A tyrosine on one of the target's strands offered a binder two things at once: an aromatic ring to lean against and a backbone to pair with. It belonged to phosphopantetheine adenylyltransferase from Methanosarcina, and its designed partner was a minibinder of 92 residues. All structures and outcomes here were computed predictions, and none was tested by experiment.

The target sequence was: MPKVAVGGTFQYFHDGHAKLIEKAFEIAEDGKVHIGLTSDEMLSKSHSVDNYEKRRNWLLQYIKEMGIPDDRYEITKLNDPYGPALEEDFDYIIVSPETYPVALKMNRIREEKGKKLLEIVYVEYVMAEDGIPISSTRIAKGEIDRHGRLKKNIKHCNTKN

The binder started as: MEEIPIYPTSQDGNRHYFTFDLDGDQILAEVIVRTDDDGDPIDLEVRFYRIYLGRPSRPEEVDGFRATYDASEVDDAYDAVERALEEYRRRR

Predicted complex (target, then binder):
């Protein structure tokens, strides 16, 4: 059974997060998806982020809406960027452009330790209506909703063309 | 030579990441910035990895290509990637 890792903050769960999670379950087939959710202690102080339990509840709500049985996944609090995928016998790691470097570093460390390397599955950004990637920062600023639909009269980088 | 758009994607400590398309392949560029004890840049090493969209793969360095620039030679990590890409394309 494939053992699949995927990690993130999943703040303001959006279509980019959905694509990443859907790919993880696709790659796992009937195996197990291990979702690493960043602890509050890991988060940058550069912007506001909901606490761990709120982010976890949104993530669980999405997975429930997908109809995925509870025994197909587990959510683990991460206190470091690697989590169990660094040491345990995982097969796949699902990454975005932002997290691809983490997978590279994991494989460097795993290689040094003589462990099996992770197969990396890269998932591109999901674009908002303006052709710029959906991100939690943009949602926090009120530029877009979780589906990348533009919101008007926002005090930030541009007006819509 | 045609200009290739280079998109910054992320940063992990002293490593800066960019993506671009080259001849139908998506490339991840990694710039490793080495600093002195005061945190001032000494040099920047650029590496390219081929990315395979949506399917399992392992990191694959492009032809083993690496380029290193003194910090005085480049403006920033982006400039280092531009120069490295130009150098790589000339070698082909």
């Amino acid at each position: 059974m494939p053992k699949v890792a995927v990690g993130g903050t999943f703040q303001y769960f959006h279509d980019g997060h959905a694509k990443l999670i859907e790919k993880a379950f696709e790659i796992a087939e009937d195996g197990k998806v291990h979702i690493g959710l960043t602890s509050d202690e890991m988060l940058s102080k550069s912007h506001s982020v909901d606490n761990y339990e709120k982010r976890r509840n949104w993530l669980l709500q999405y997975i429930k809406e997908m109809g995925i049985p509870d025994d197909r996944y587990e959510i683990t609090k991460l206190n470091d960027p690697y989590g169990p995928a660094l040491e345990e016998d995982f097969d796949y790691i699902i990454v975005s452009p932002e997290t691809y470097p983490v997978a590279l570093k994991m494989n460097r460390i795993r290689e040094e330790k003589g462990k099996k390397l992770l197969e990396i599955v890269y998932v591109e950004y999901v674009m908002a209506e303006d052709g710029i990637p959906i991100s939690s920062t943009r949602i926090a600023k009120g530029e877009i909703d979780r589906h990348g639909r533009l919101k008007k009269n926002i005090k930030h980088c541009n007006t819509k063309n | 030579m045609e200009e290739i758009p280079i998109y910054p994607t992320s940063q992990d400590g002293n490593r800066h990441y960019f993506t671009f398309d080259l001849d139908g392949d998506q490339i991840l560029a990694e710039v490793i910035v080495r600093t002195d004890d005061d945190g001032d840049p000494i040099d920047l090493e650029v590496r390219f990895y081929r990315i395979y969209l949506g399917r399992p793969s392992r990191p694959e360095e492009v032809d083993g290509f690496r380029a290193t620039y003194d910090a005085s030679e480049v403006d920033d990590a982006y400039d280092a990637v531009e120069r490295a890409l130009e150098e790589y394309r000339r070698r082909r």

That tyrosine was the target's Tyr122. A binder loop ran alongside it, with Gly54 and Ser57 making backbone hydrogen bonds to target Tyr122 and Ile120, and Pro56 nestled among target Ile27, Tyr92 and Val121. Nearby, the binder's sheet covered target Pro97, Tyr100 and Pro101.

The first variant put threonine in place of Arg55 and isoleucine in place of Arg58, both in that binder loop. Arg55 had only grazed target Ile120 and Val121, whereas Arg58 had lain against Leu117 and formed a salt bridge with Glu119. The pair was predicted to weaken binding. No reliable pose emerged, so I could only infer that losing the salt bridge contributed.

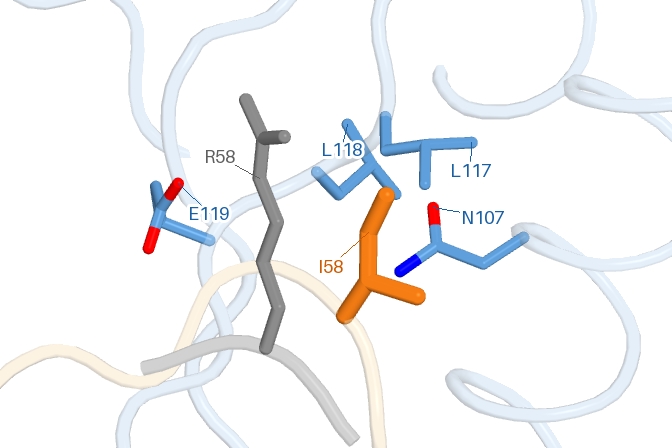
Isoleucine (orange) in place of binder Arg58 (gray), overlaid on the earlier pose, with target Leu117 and Glu119 among the residues in blue. The close-ups each come from a single predicted structure, whose polar contacts are dashed; some don't hold up in repeat predictions, and the text doesn't count them.

Next came aspartate in place of Glu86, on the binder's helix, where the glutamate had no lasting contact with the target. The modelled interaction stayed about the same. Aspartate made no lasting contact either, as one might expect of a conservative mutation outside the interface, and it was not kept.

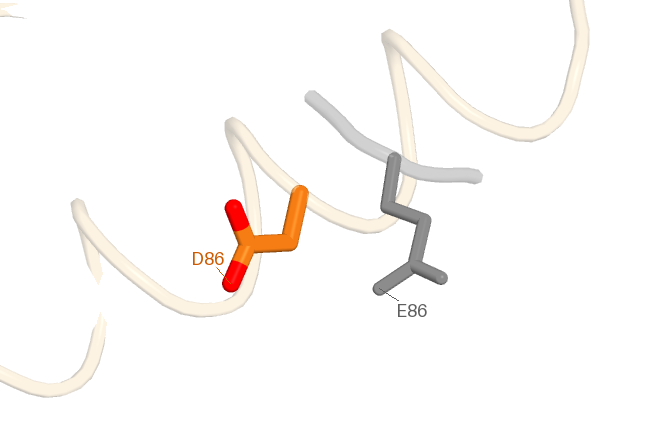
Aspartate in place of binder Glu86, with no target residue near enough to show.

Back in the binder's loop, a variant had alanine in place of Leu53 and tryptophan in place of Pro59. The leucine had rested on target Tyr122 and Glu124, the proline on Leu104 and Ile120. The calculation strongly disfavored this combination and could not place the binder with confidence. Alanine may have removed useful packing, or tryptophan may have crowded the site and loosened the loop; the two effects could not be separated.

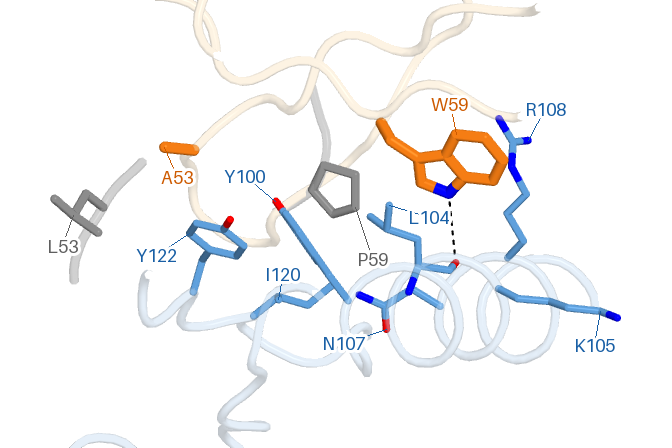
Tryptophan in place of binder Pro59 and alanine in place of Leu53, near target Tyr100, Leu104, Ile120 and Tyr122.

What about phenylalanine in place of Tyr17, which sat on the binder's second strand against target Pro101? Predicted binding was essentially unchanged. The new ring met the same proline, suggesting that the hydroxyl added little there. Tyrosine stayed.

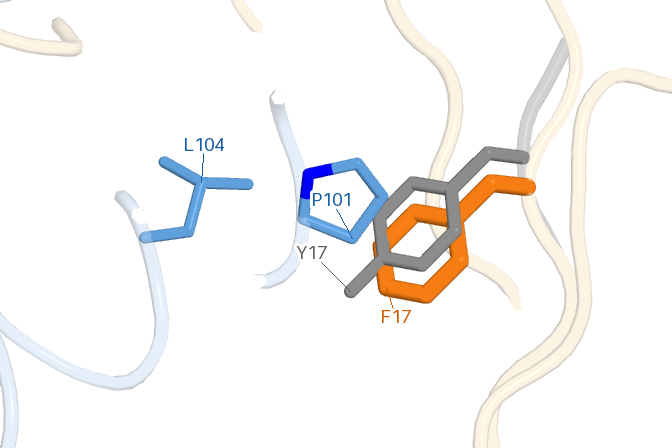
Phenylalanine in place of binder Tyr17, beside target Pro101 and Leu104.

Another variant combined leucine in place of Thr9, on the binder's first strand, with tyrosine in place of Leu53. Thr9 had touched target Pro97, and Leu53 had covered Tyr122 and Glu124. The calculation had no real preference, so neither mutation was carried forward. Both new side chains kept their predecessors' partners, apparently trading one adequate packing surface for another.

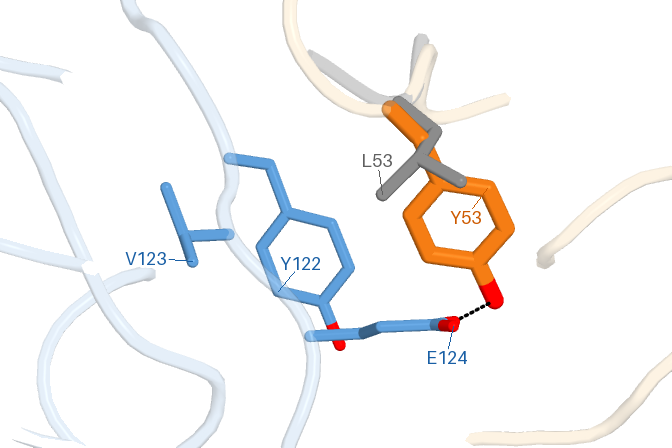
Tyrosine in place of binder Leu53, with target Tyr122, Val123 and Glu124.

Then the binder's loop received asparagine in place of Arg58, the residue that had reached along target Leu117 to Glu119. The modelled interaction got weaker, and the pose became uncertain. Because this mutation stood alone, it showed that Arg58 mattered in its own right. Asparagine, like the earlier isoleucine, was shorter and uncharged, and presumably could not replace the pairing with the glutamate.

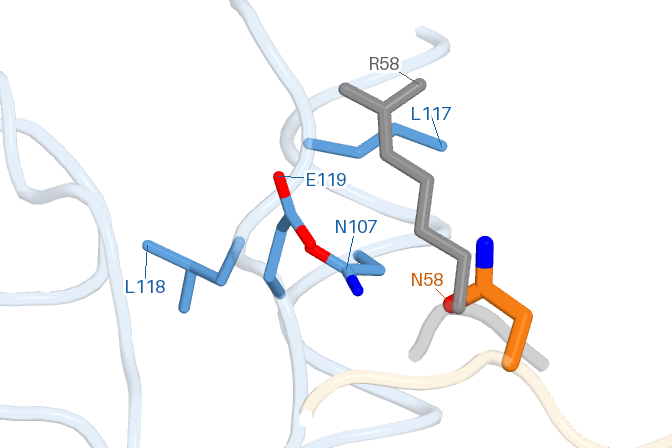
Asparagine in place of binder Arg58, near target Asn107, Leu117, Leu118 and Glu119.

One position back came alanine in place of Ser57. The binder's serine had paired backbone to backbone with target Ile120 and also offered it a side-chain hydrogen bond. This made little difference to predicted binding. Alanine preserved the backbone pairing, so the hydroxyl seemed dispensable, though the starting sequence remained the best design so far.

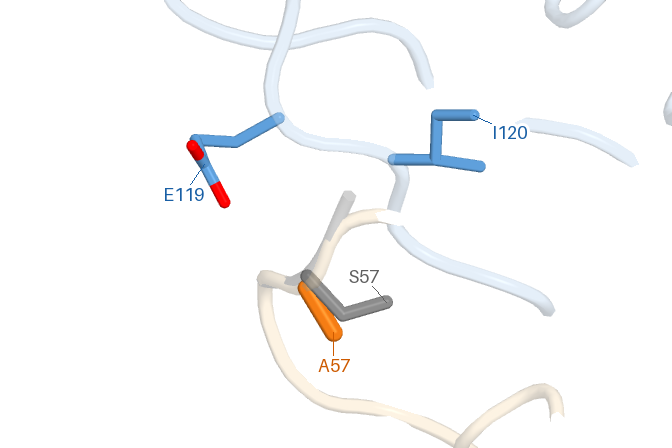
Alanine in place of binder Ser57, alongside target Glu119 and Ile120.

The following variant had leucine in place of Arg15 and arginine in place of Ser57. On the binder's second strand, Arg15 had sat near the like charge of target Arg108, while Ser57 had bonded to Ile120. Binding was predicted to weaken greatly, with no trustworthy pose to inspect. Any relief of charge repulsion was apparently outweighed. Perhaps a long side chain at position 57 disturbed backbone pairing where alanine had not, but the leucine could equally have been responsible.

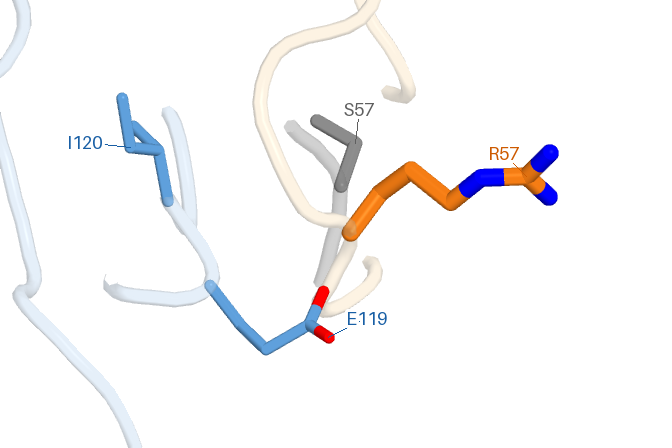
Arginine in place of binder Ser57, next to target Glu119 and Ile120.

Alanine in place of Thr9 was then paired with phenylalanine in place of Leu53, again changing the binder's contacts with target Pro97 and with Tyr122 and Glu124. This variant was disfavored by the calculation, and its placement was doubtful. Since the similar tyrosine had been tolerated at position 53 alongside leucine at 9, I suspected the small alanine, although no variant isolated it.

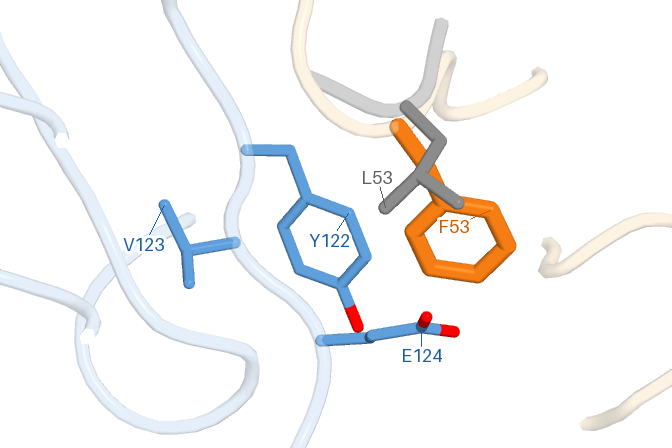
Phenylalanine in place of binder Leu53, with target Tyr122, Val123 and Glu124.

On the binder's fourth strand came tryptophan in place of Ile51, which had been tucked against target Tyr100 and Tyr122. The result was a weaker modelled interaction. Without a dependable pose the reason remained a guess, but the broad indole ring may have been too large for the space by those tyrosines.

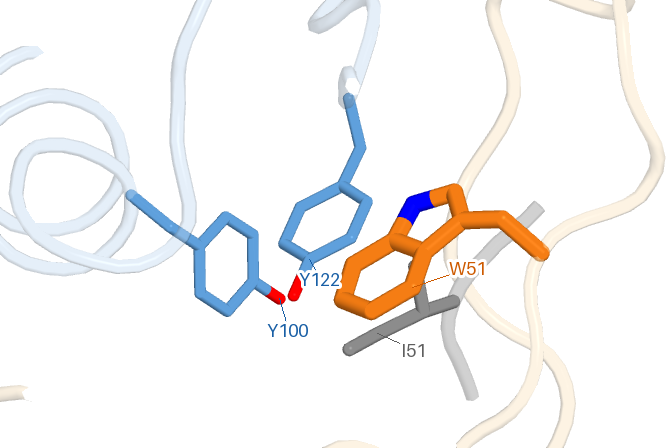
Tryptophan in place of binder Ile51, by target Tyr100 and Tyr122.

The neighbouring third strand received phenylalanine in place of Gln26, a binder residue that had merely brushed target Tyr122 and Glu124. This mutation was predicted to strengthen binding, and it gave the best design so far. The ring settled against both residues, probably offering a broader nonpolar surface than the flexible amide had. Elsewhere, binder Ser10 gained a hydrogen bond to the backbone of target Pro97, and binder Tyr17 reached target Leu104.

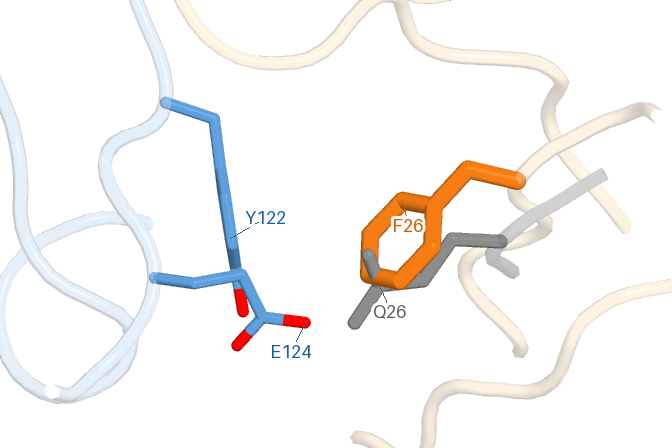
Phenylalanine in place of binder Gln26, with target Tyr122 and Glu124.

With Phe26 retained, a variant put glutamate in place of Asp75, in a binder loop that made no persistent target contact. The modelled interaction hardly moved. The longer acid did not engage the target either, which likely explained the indifference, and aspartate was kept.

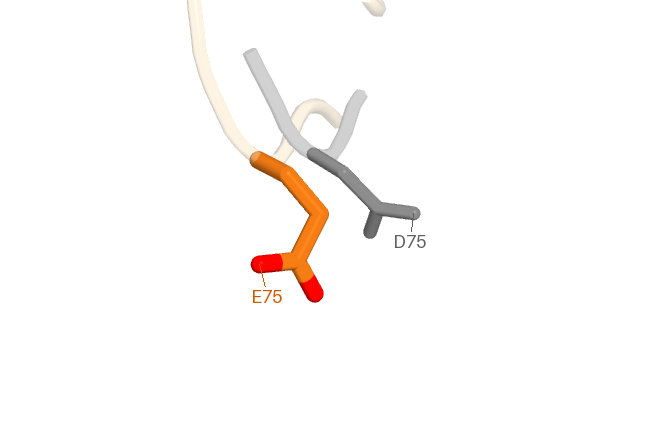
Glutamate in place of binder Asp75, with no target residue within drawing range.

Two mutations then flanked Phe26 on the binder's third strand: asparagine in place of Asp25 and isoleucine in place of Leu28. Asp25 had lacked a regular partner, and Leu28 had leaned on target Tyr100. The calculation strongly favored this variant, which became the best design so far.

Ile28 now touched both target Tyr100 and Tyr122, while Asn25 still had no stable contact. Binder Thr9 gained a backbone hydrogen bond to target Tyr125, and binder Tyr17 met Tyr100, although binder Ile51 lost Tyr122 and Pro59 lost Leu104. Isoleucine's branched shape, well suited to strands, may have fitted the tyrosines better. Removing a negative charge could also have helped, so the credit belonged to the pair.

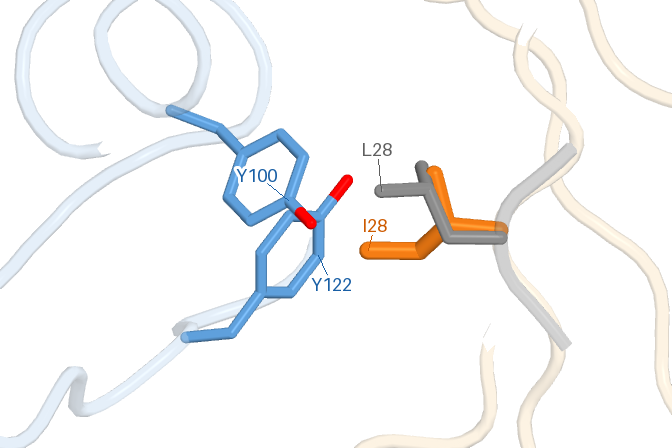
Isoleucine in place of binder Leu28, with target Tyr100 and Tyr122.

On that background came methionine in place of Thr9 and glutamine in place of Arg55. Binder Thr9 had touched target Pro97 and bonded to Tyr125, whereas Arg55 had still only skimmed Ile120 and Val121. The modelled interaction got much weaker. Methionine spread across target Pro97, Tyr100 and Tyr122, but the bond to Tyr125 disappeared, and glutamine remained marginal. Binder Tyr17 and Pro59 both lost target Tyr100, and binder Asp12 left Pro101 and gained a salt bridge with Arg108. Methionine may have displaced its neighbours, or losing the arginine may have been costly in itself.

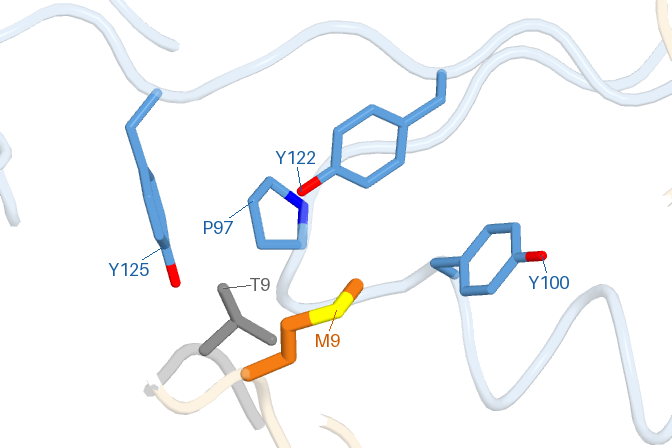
Methionine in place of binder Thr9, among target Pro97, Tyr100, Tyr122 and Tyr125.

Aspartate in place of Arg55 was tried alone on the best design so far, changing that same light touch on target Ile120 and Val121. It was predicted to weaken binding sharply. Aspartate held no consistent contact, and the binder shifted. Its Tyr7, Thr19 and Ile51 picked up contacts, but Thr9 and Ser10 lost their hydrogen bonds to target Tyr125 and Pro97, and Asp12 came off Pro101. Arginine's sparse contacts did not explain so large an effect. Charge reversal near a target segment bearing Glu119 and Glu124 was one possibility, and an altered loop shape was another.

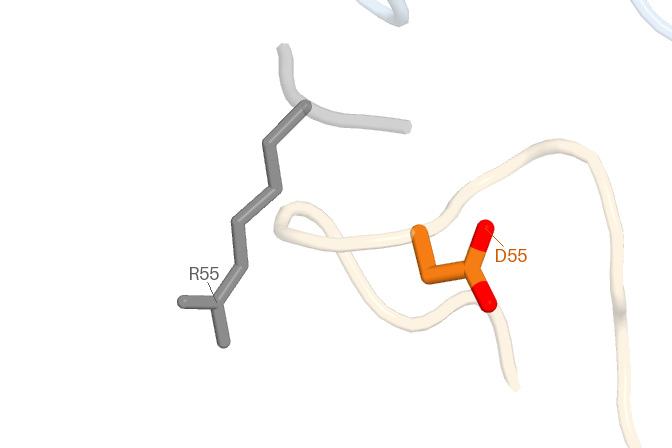
Aspartate in place of binder Arg55, with the earlier binder overlaid on the new pose and no target residue close enough to show.

The best design overall therefore carried asparagine in place of Asp25, phenylalanine in place of Gln26 and isoleucine in place of Leu28. It was strongly favored over the start, and its interface was predicted with confidence.

Its sequence was: MEEIPIYPTSQDGNRHYFTFDLDGNFIIAEVIVRTDDDGDPIDLEVRFYRIYLGRPSRPEEVDGFRATYDASEVDDAYDAVERALEEYRRRR

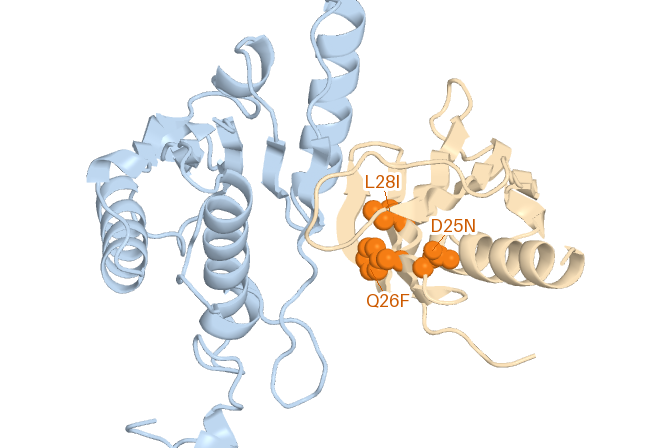
The whole final complex, with the target in pale blue, the binder in pale orange and the mutated side chains as orange spheres.

So what did this target want? The predictions favored nonpolar cover for its Tyr100 and Tyr122: an aromatic ring at binder position 26 and a branched aliphatic side chain at 28, the latter tested only together with a neutral residue at 25. An aromatic residue at 17 covered the target's helix, leucine served at 53, and Thr9 and Ser10 supplied hydrogen bonds beside that patch, with Asp12 pairing with target Lys105.

In the binder's loop, the favored design kept the backbone pairing of Gly54 and a small residue at 57, the prolines at 56 and 59, and the arginines at 55 and 58, the latter facing target Glu119. The calculations argued against tryptophan at 51, an acid at 55 and a short neutral residue at 58. With less certainty, because the mutations came in pairs, they also discouraged alanine or methionine at 9, alanine at 53, and bulky side chains at 57 or 59.